The target is archaeal ribonuclease P protein component 4.

Target sequence: MPKLARKQQKNLIQNIAVQRMQRLFELAKAEFPENPERSRRYVQLIRNISMRNRISIPRDIKSRICKHCYAFLVPGSNARYRLKNGYLVISCEQCGKEMRYPYKKLK

Starting nanobody binder, numbered sequentially along the chain: QVQLQESGGGLVQPGGSLRLSCAASGTSLKYKELGWYRQAPGKERELVASINRSDLPVYAESVEGRFTISRDNVKNTLYLQMNSLKPEDTAMYYCRDFDDESWGQGTQVTVSS

Predicted structure:
């Protein structure tokens, strides 16, 4: 019973952490048009939850955060998202750097 | 049963615009991964644009800056706004739900002088 109860508790903690990151992500999206600095603050909170709980940021959220300057990325506003040579290429207009992730939905 | 129905295709001059719609029934499109594909005669079906669960769009390099994918959760509809159309955009366009691996029937877009 201790091993099973620990696994159930760990799954609950992870689920709560992911839900909190999702909520902060929605707030970052909502605040960006008028308050981009608040969106940046929400991104920092997402990163803090990830580090404190030792849980990876969900990939869908991670691709909306510049890994170099931590800006919240909005396609068509401060970032460009395009497919090139099997990769998702993200150009951050805030710091001018690119990120590349493998992209598997090409077929 | 999930069903996807595309509409909005047609004949348009180069430089023109069209807005494709993909209406879903039997499921909610909210939080789904969705995409638009196209297939020109004699060519393989290719991904044009996709949108992830968090509304992040990704575009083929050939359409980036001209096309916009979006989702309307109230109307349960996926859109593709196509601007600055070129003859090479001529194709049958298909909507896809990646989570259910469902396809629509397609809508024809023809760009000609």
């Amino acid at each position: 019973m201790p091993k099973l109860a620990r696994k159930q508790q760990k799954n609950l903690i992870q689920n709560i952490a992911v839900q909190r990151m999702q909520r902060l992500f929605e707030l970052a999206k909502a605040e960006f048009p008028e308050n981009p600095e608040r969106s940046r603050r929400y991104v920092q909170l997402i990163r803090n939850i990830s580090m404190r709980n030792r849980i990876s940021i969900p990939r869908d959220i991670k691709s909306r955060i510049c890994k170099h300057c931590y800006a919240f990325l909005v396609p068509g506003s401060n970032a460009r998202y395009r497919l090139k040579n099997g990769y998702l290429v993200i150009s951050c207009e805030q710091c001018g750097k690119e990120m590349r992730y493998p992209y598997k939905k090409l077929k | 049963q999930v069903q996807l129905q595309e509409s909005g295709g047609g004949l348009v001059q180069p430089g023109g615009s069209l807005r494709l719609s993909c209406a879903a029934s039997g499921t909610s499109l909210k939080y789904k991964e969705l995409g638009w594909y196209r297939q020109a005669p004699g060519k393989e079906r290719e991904l044009v644009a996709s949108i992830n669960r968090s509304d992040l769009p990704v575009y083929a390099e050939s359409v980036e800056g001209r096309f916009t994918i979006s989702r309307d959760n109230v109307k349960n509809t996926l859109y593709l706004q196509m601007n600055s159309l070129k003859p090479e955009d001529t194709a049958m366009y298909y909507c896809r739900d990646f989570d259910d691996e469902s396809w629509g029937q397609g809508t024809q877009v023809t760009v000609s002088s």

All structures and effects described here are computed predictions, not measurements.

## Round 1

Problem: Is N52D+S54T+V58A, in the binder's CDR2, likely to strengthen binding?

Solution: Yes, likely by a lot, and this becomes the template. T54 keeps serine's contact with target F25, reaches D60 and hydrogen-bonds to R64. Position 52 loses its hydrogen bond to target D60, which forms a salt bridge with binder R53 instead. The smaller A58 rests against target Y81 and L83, where valine met L83 and L88. No swap can be credited alone.

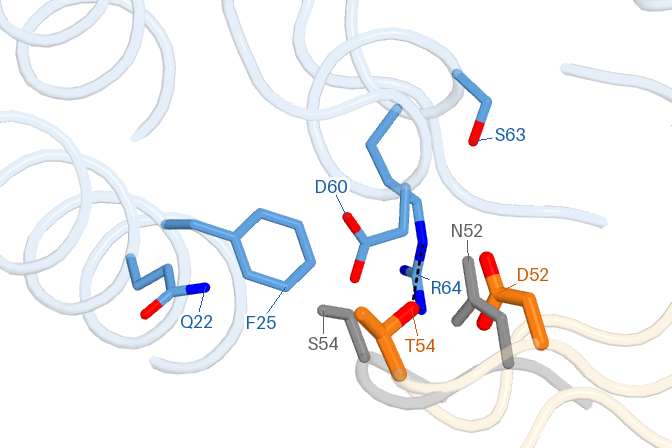
S54T and N52D near target F25, D60 and R64, with old side chains gray, new ones orange and target residues blue. These views use one predicted model apiece and draw its polar contacts as dashes; only those that persist from model to model count as bonds in the text.

## Round 2

Problem: Say whether T54G+L56S+P57N raises binding.

Solution: It doesn't; it lowers predicted binding. G54 trades threonine's contacts with target F25, D60 and R64 for a backbone hydrogen bond to K29. S56 hydrogen-bonds to target R64 but gives up leucine's fit against R64, P75 and Y81. Position 57 stays peripheral. Lost nonpolar contact probably outweighs the new bonds.

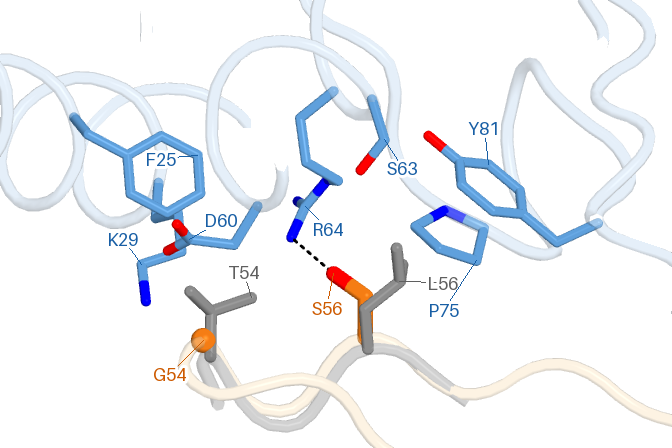
T54G and L56S with target F25, K29, R64, P75 and Y81.

## Round 3

Problem: Does T54A+L56F strengthen the binding of the binder to the target?

Solution: No, predicted binding gets much weaker. Alanine has no hydroxyl and keeps none of T54's contacts. F56 still meets target R64 and P75 but loses Y81, so a flat ring may fit here less well than leucine.

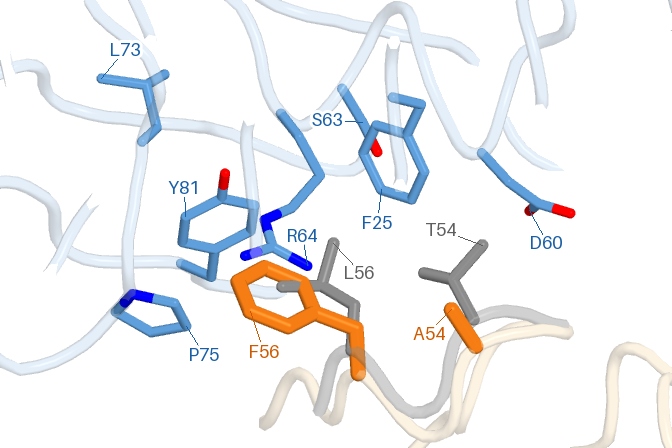
L56F and T54A with target F25, R64, P75 and Y81.

## Round 4

Problem: Is R53H+L56S+F98Y likely to strengthen binding?

Solution: No, it probably weakens it greatly. The variant cannot be placed reliably, so its contacts are unknown. The swaps remove the arginine paired with target D60 and the leucine against P75 and Y81, and add a hydroxyl to the CDR3 ring beside target Y103.

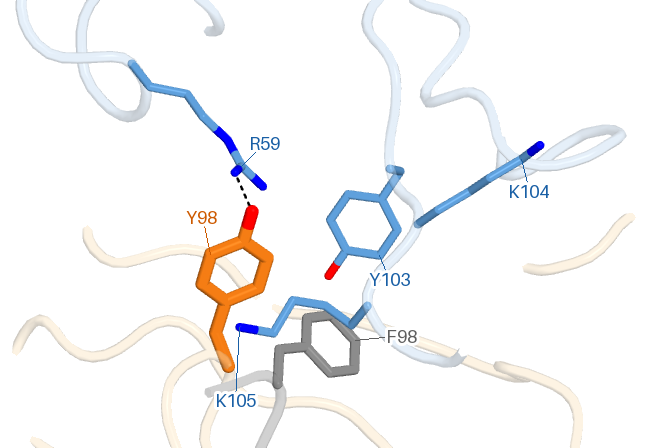
F98Y near target Y103 and K104.

## Round 5

Problem: Say whether P57K+E101D raises binding.

Solution: It does in the prediction, and this is the new template. Position 57 still only grazes the target, and the shorter D101 in CDR3 keeps glutamate's salt bridge with target K107. These contacts do not explain the gain.

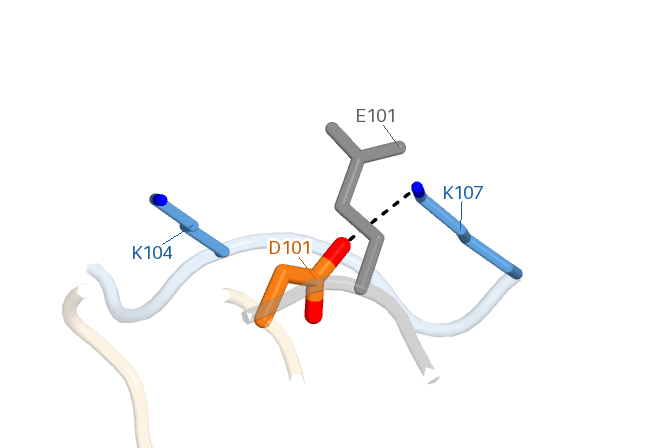
E101D near target K104 and K107, with the old binder laid onto the new pose.

## Round 6

Problem: Does L56Q+K57G strengthen binding to the target?

Solution: No, modelled binding gets much weaker. Q56 keeps leucine's neighbors and adds hydrogen bonds to target S63, R64 and Y81, while G57 stays marginal. However, binder T54 loses its backbone bond to target R64. Burying a polar amide may cost more than its bonds repay, and glycine may loosen the loop.

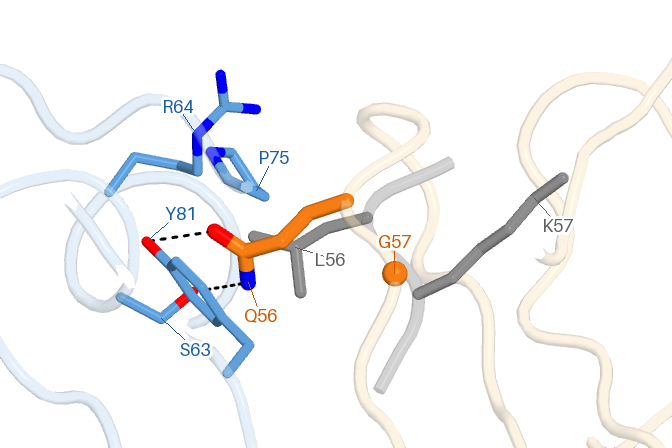
L56Q and K57G with target S63, R64, P75 and Y81.

## Round 7

Problem: Is F98W+D101V likely to strengthen binding?

Solution: No, it probably weakens it. W98 lies against target Y103 as phenylalanine did, so the larger ring finds no new partner. Uncharged V101 loses the salt bridge to target K107, a possible cause.

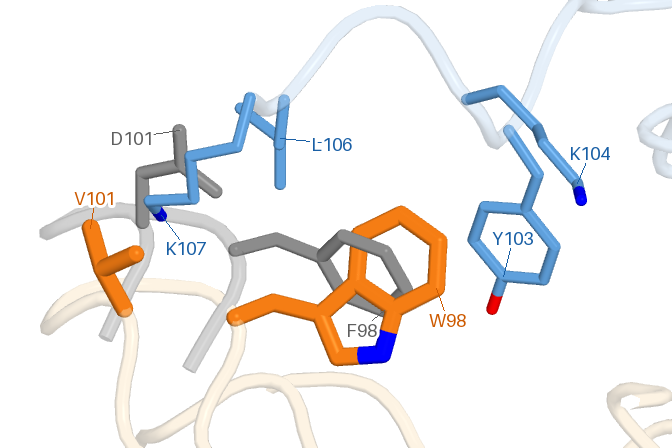
F98W and D101V with target Y103 and K107.

## Round 8

Problem: Say whether R96L+D101N raises binding.

Solution: It doesn't; predicted binding is flat, and the template stays. In CDR3, L96 exchanges arginine's contact and hydrogen bond with target K104 for nonpolar contact with L106. N101 loses the bridge to target K107 but meets K104. That bridge therefore looks dispensable, at least when other contacts compensate.

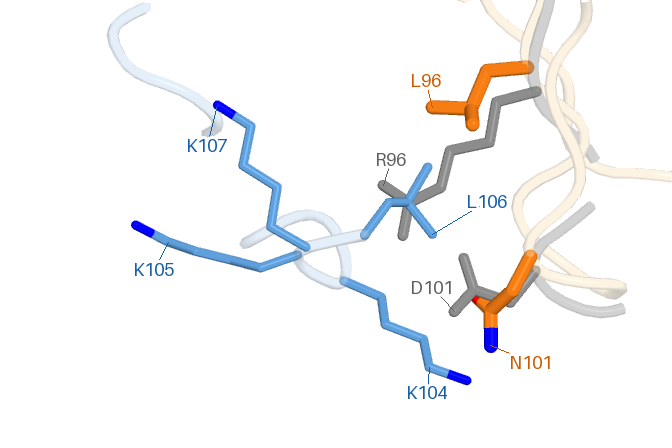
R96L and D101N with target K104, L106 and K107.

## Round 9

Problem: Does E33Y+D52N+D55E strengthen binding to the target?

Solution: No, computed binding gets much weaker. Y33, in CDR1, forfeits a salt bridge with target R59 and only brushes Y103. N52 moves against target D60, and E55 loses a faint contact with R64. Binder S50 also loses its hold on target Y103, and T54 its backbone bond to R64, suggesting wider disruption.

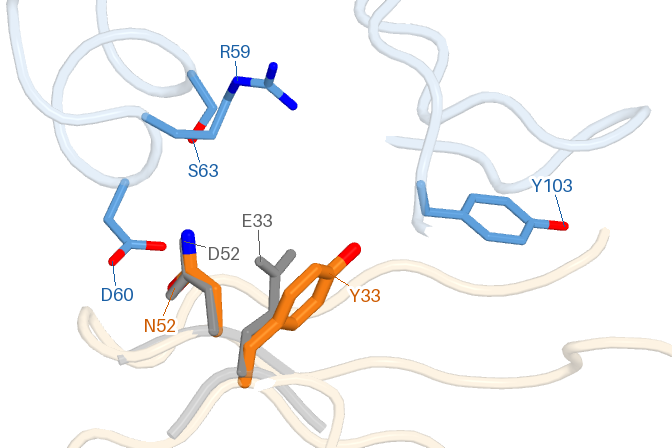
D52N and E33Y with target R59, D60 and Y103.

## Round 10

Problem: Is R53H+L56V+R96W likely to strengthen binding?

Solution: No, it probably weakens it greatly. Position 53 only skims target D60 before and after, V56 keeps leucine's partners, and W96 moves from target K104 to L106. Binder T54 loses both hydrogen bonds to target R64, perhaps because its altered neighbors shift the loop.

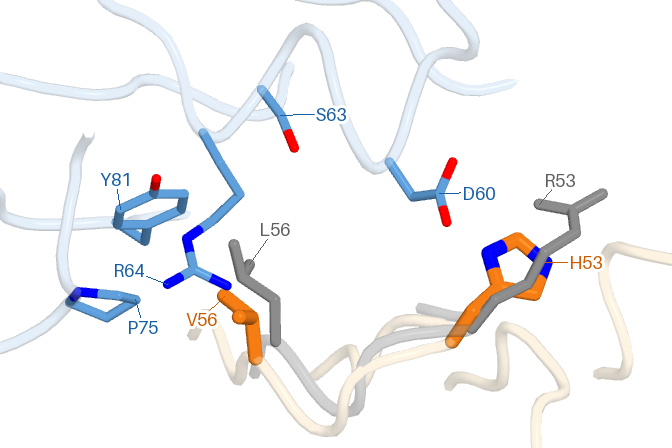
L56V and R53H with target D60, R64, P75 and Y81.

## Round 11

Problem: Say whether E33S+T54Y raises binding.

Solution: It does in the prediction, and the template takes both swaps. Y54 gives up threonine's hydrogen bonds to target R64 but spreads across helical residues F25, E26, D60 and I61. S33 loses the bridge to target R59 and finds no lasting partner. The ring's broad coverage is the likelier source of the gain, though it is not tested alone.

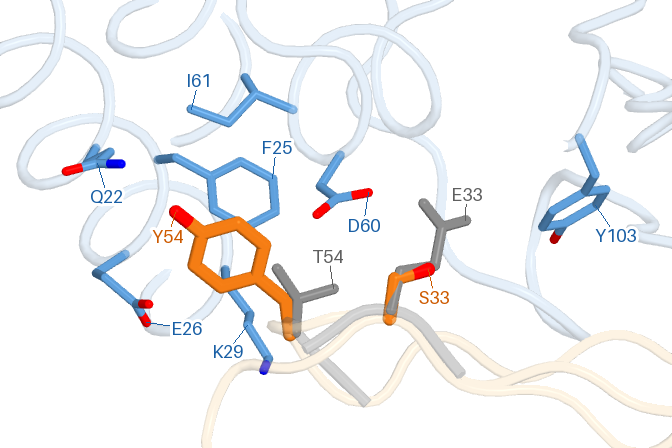
T54Y and E33S with target F25, E26, D60 and I61.

## Round 12

Problem: Does Y54H+L56I strengthen binding to the target?

Solution: No, predicted binding gets weaker. The smaller H54 keeps target F25 and hydrogen-bonds to D60 but no longer reaches E26 or I61. I56 has the same partners as leucine. Reduced coverage may be the cost, although isoleucine's branching could also matter.

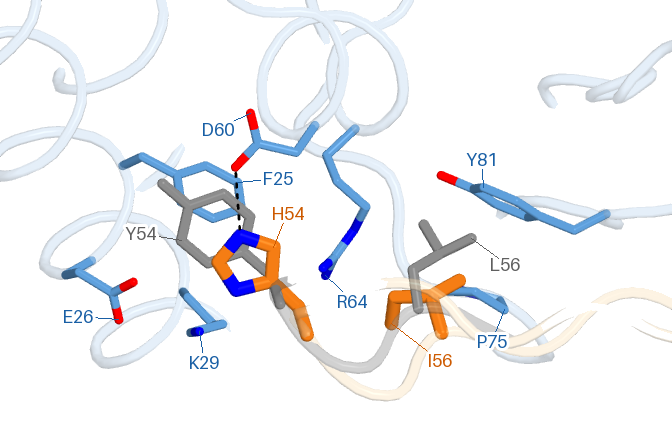
Y54H and L56I with target F25, E26, D60, P75 and Y81.

## Round 13

Problem: Is A58G+Y59F likely to strengthen binding?

Solution: No, it probably weakens it greatly. Without alanine's methyl group, G58 scarcely meets the target strand Y81–L83. F59, also in CDR2, keeps the backbone hydrogen bond to target L83, while binder Y54 loses contact with target E26. The methyl plausibly fills a small space and steadies the loop.

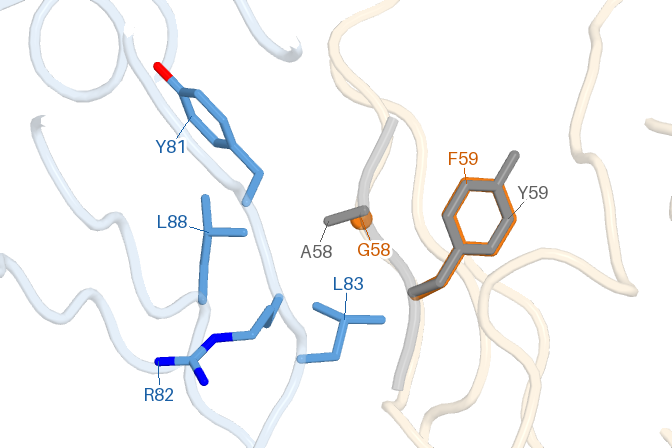
A58G and Y59F with target Y81, R82 and L83.

## Round 14

Problem: Say whether S50H+F98G raises binding.

Solution: It doesn't; it lowers modelled binding. H50, in CDR2, keeps target L83 but loses serine's contact and hydrogen bond with Y103. G98 removes the ring that also lay against target Y103, and binder R96 lets go of target K104. Uncovering that tyrosine from two sides probably hurts.

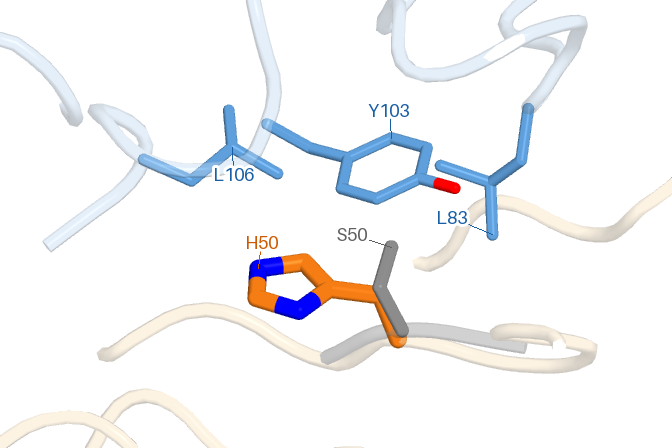
S50H with target L83 and Y103.

## Round 15

Problem: Does R53M+A58F+D101Y strengthen binding to the target?

Solution: No, predicted binding gets much weaker, and no dependable arrangement of the complex emerges. In the template, R53 touches target D60, D101 touches K104, and A58 nestles against Y81–L83. Phenylalanine may be too large for that last site, but the cause is unresolved.

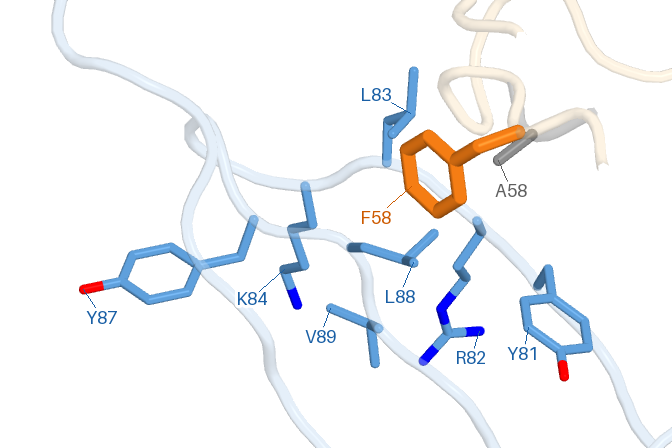
A58F near target Y81, L83 and L88, with the variant laid onto the template's pose.

## Round 16

Problem: Is D52I+Y54E likely to strengthen binding?

Solution: No, it probably weakens it greatly. I52 escapes an uneasy like-charge pairing with target D60 and touches L88, while binder R53 bridges to D60. But E54 abandons the ring's broad contact and sits near the negative target E26. Its new salt bridge to target K29 appears to be poor compensation.

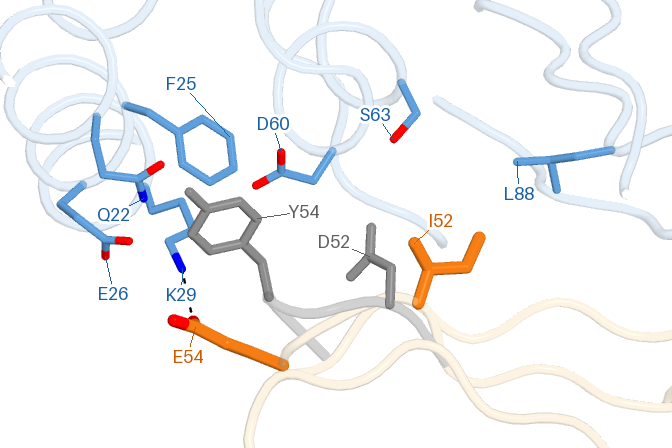
Y54E and D52I with target F25, E26, K29, D60 and L88.

## Round 17

Problem: Say whether Y59G+F98Y raises binding.

Solution: It doesn't; it sharply lowers predicted binding. G59 keeps the backbone bond to target L83, and Y98 adds target K104 to its contact with Y103. Yet binder S50 loses its hydrogen bond to target Y103, and R96 its bond to K104. Glycine may leave the binder's strand too flexible, or the added hydroxyl may displace neighbors.

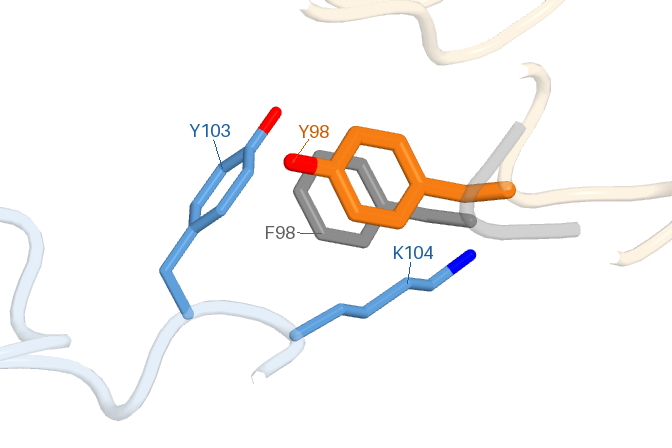
F98Y with target Y103 and K104.

## Round 18

Problem: Does R53Y+K57L+A58D strengthen binding to the target?

Solution: No, computed binding gets much weaker, and the binder's placement is too uncertain to read contacts. The swaps replace the arginine beside target D60 and a peripheral lysine, and put a charge where alanine met target Y81–L83. That largely nonpolar site probably suits aspartate poorly.

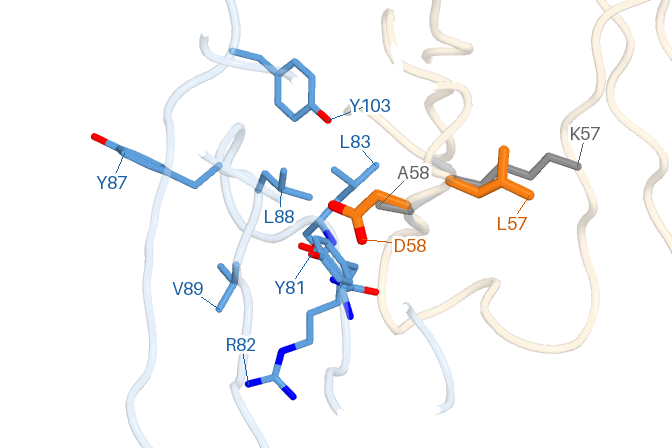
A58D and K57L near target Y81 and L83, with the variant laid onto the template's pose.

## What the target wants

The best design is the round 11 template, with a confidently modelled interface and much stronger predicted binding than the start. It carries E33S+N52D+S54Y+P57K+V58A+E101D.

Final sequence: QVQLQESGGGLVQPGGSLRLSCAASGTSLKYKSLGWYRQAPGKERELVASIDRYDLKAYAESVEGRFTISRDNVKNTLYLQMNSLKPEDTAMYYCRDFDDDSWGQGTQVTVSS

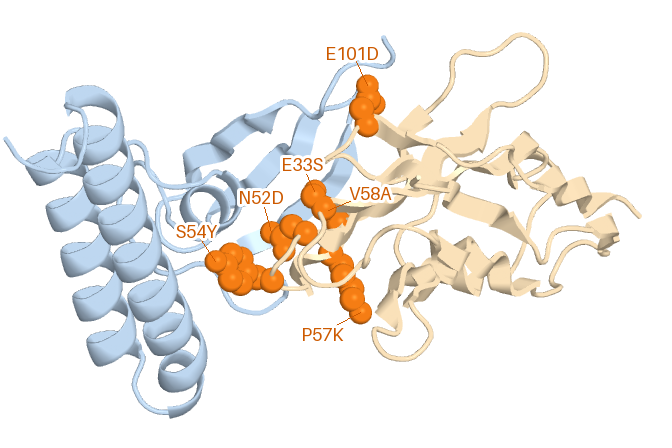
The final complex, with the target pale blue, the binder pale orange and side chains that differ from the start as orange spheres.

The predictions favor an interface led by the binder's CDR2: tyrosine at 54 across target F25, E26, D60 and I61; leucine at 56 against R64, P75 and Y81; and a small alanine at 58 against Y81–L83. They also favor keeping binder R53 beside target D60, and Y59, whose backbone pairs with target L83.

Target Y103 appears best served by a small hydrogen-bonding serine at binder position 50 and phenylalanine at 98, supported by framework L47. Binder positions 96 and 101, facing the target's tail, look more tolerant.

Because swaps always come in groups, these preferences are inferences. The predictions argue against tiny or acidic residues at 54, glycine, bulk or charge at 58, glycine at 59, and trading close nonpolar contact at 56 for extra hydrogen bonds.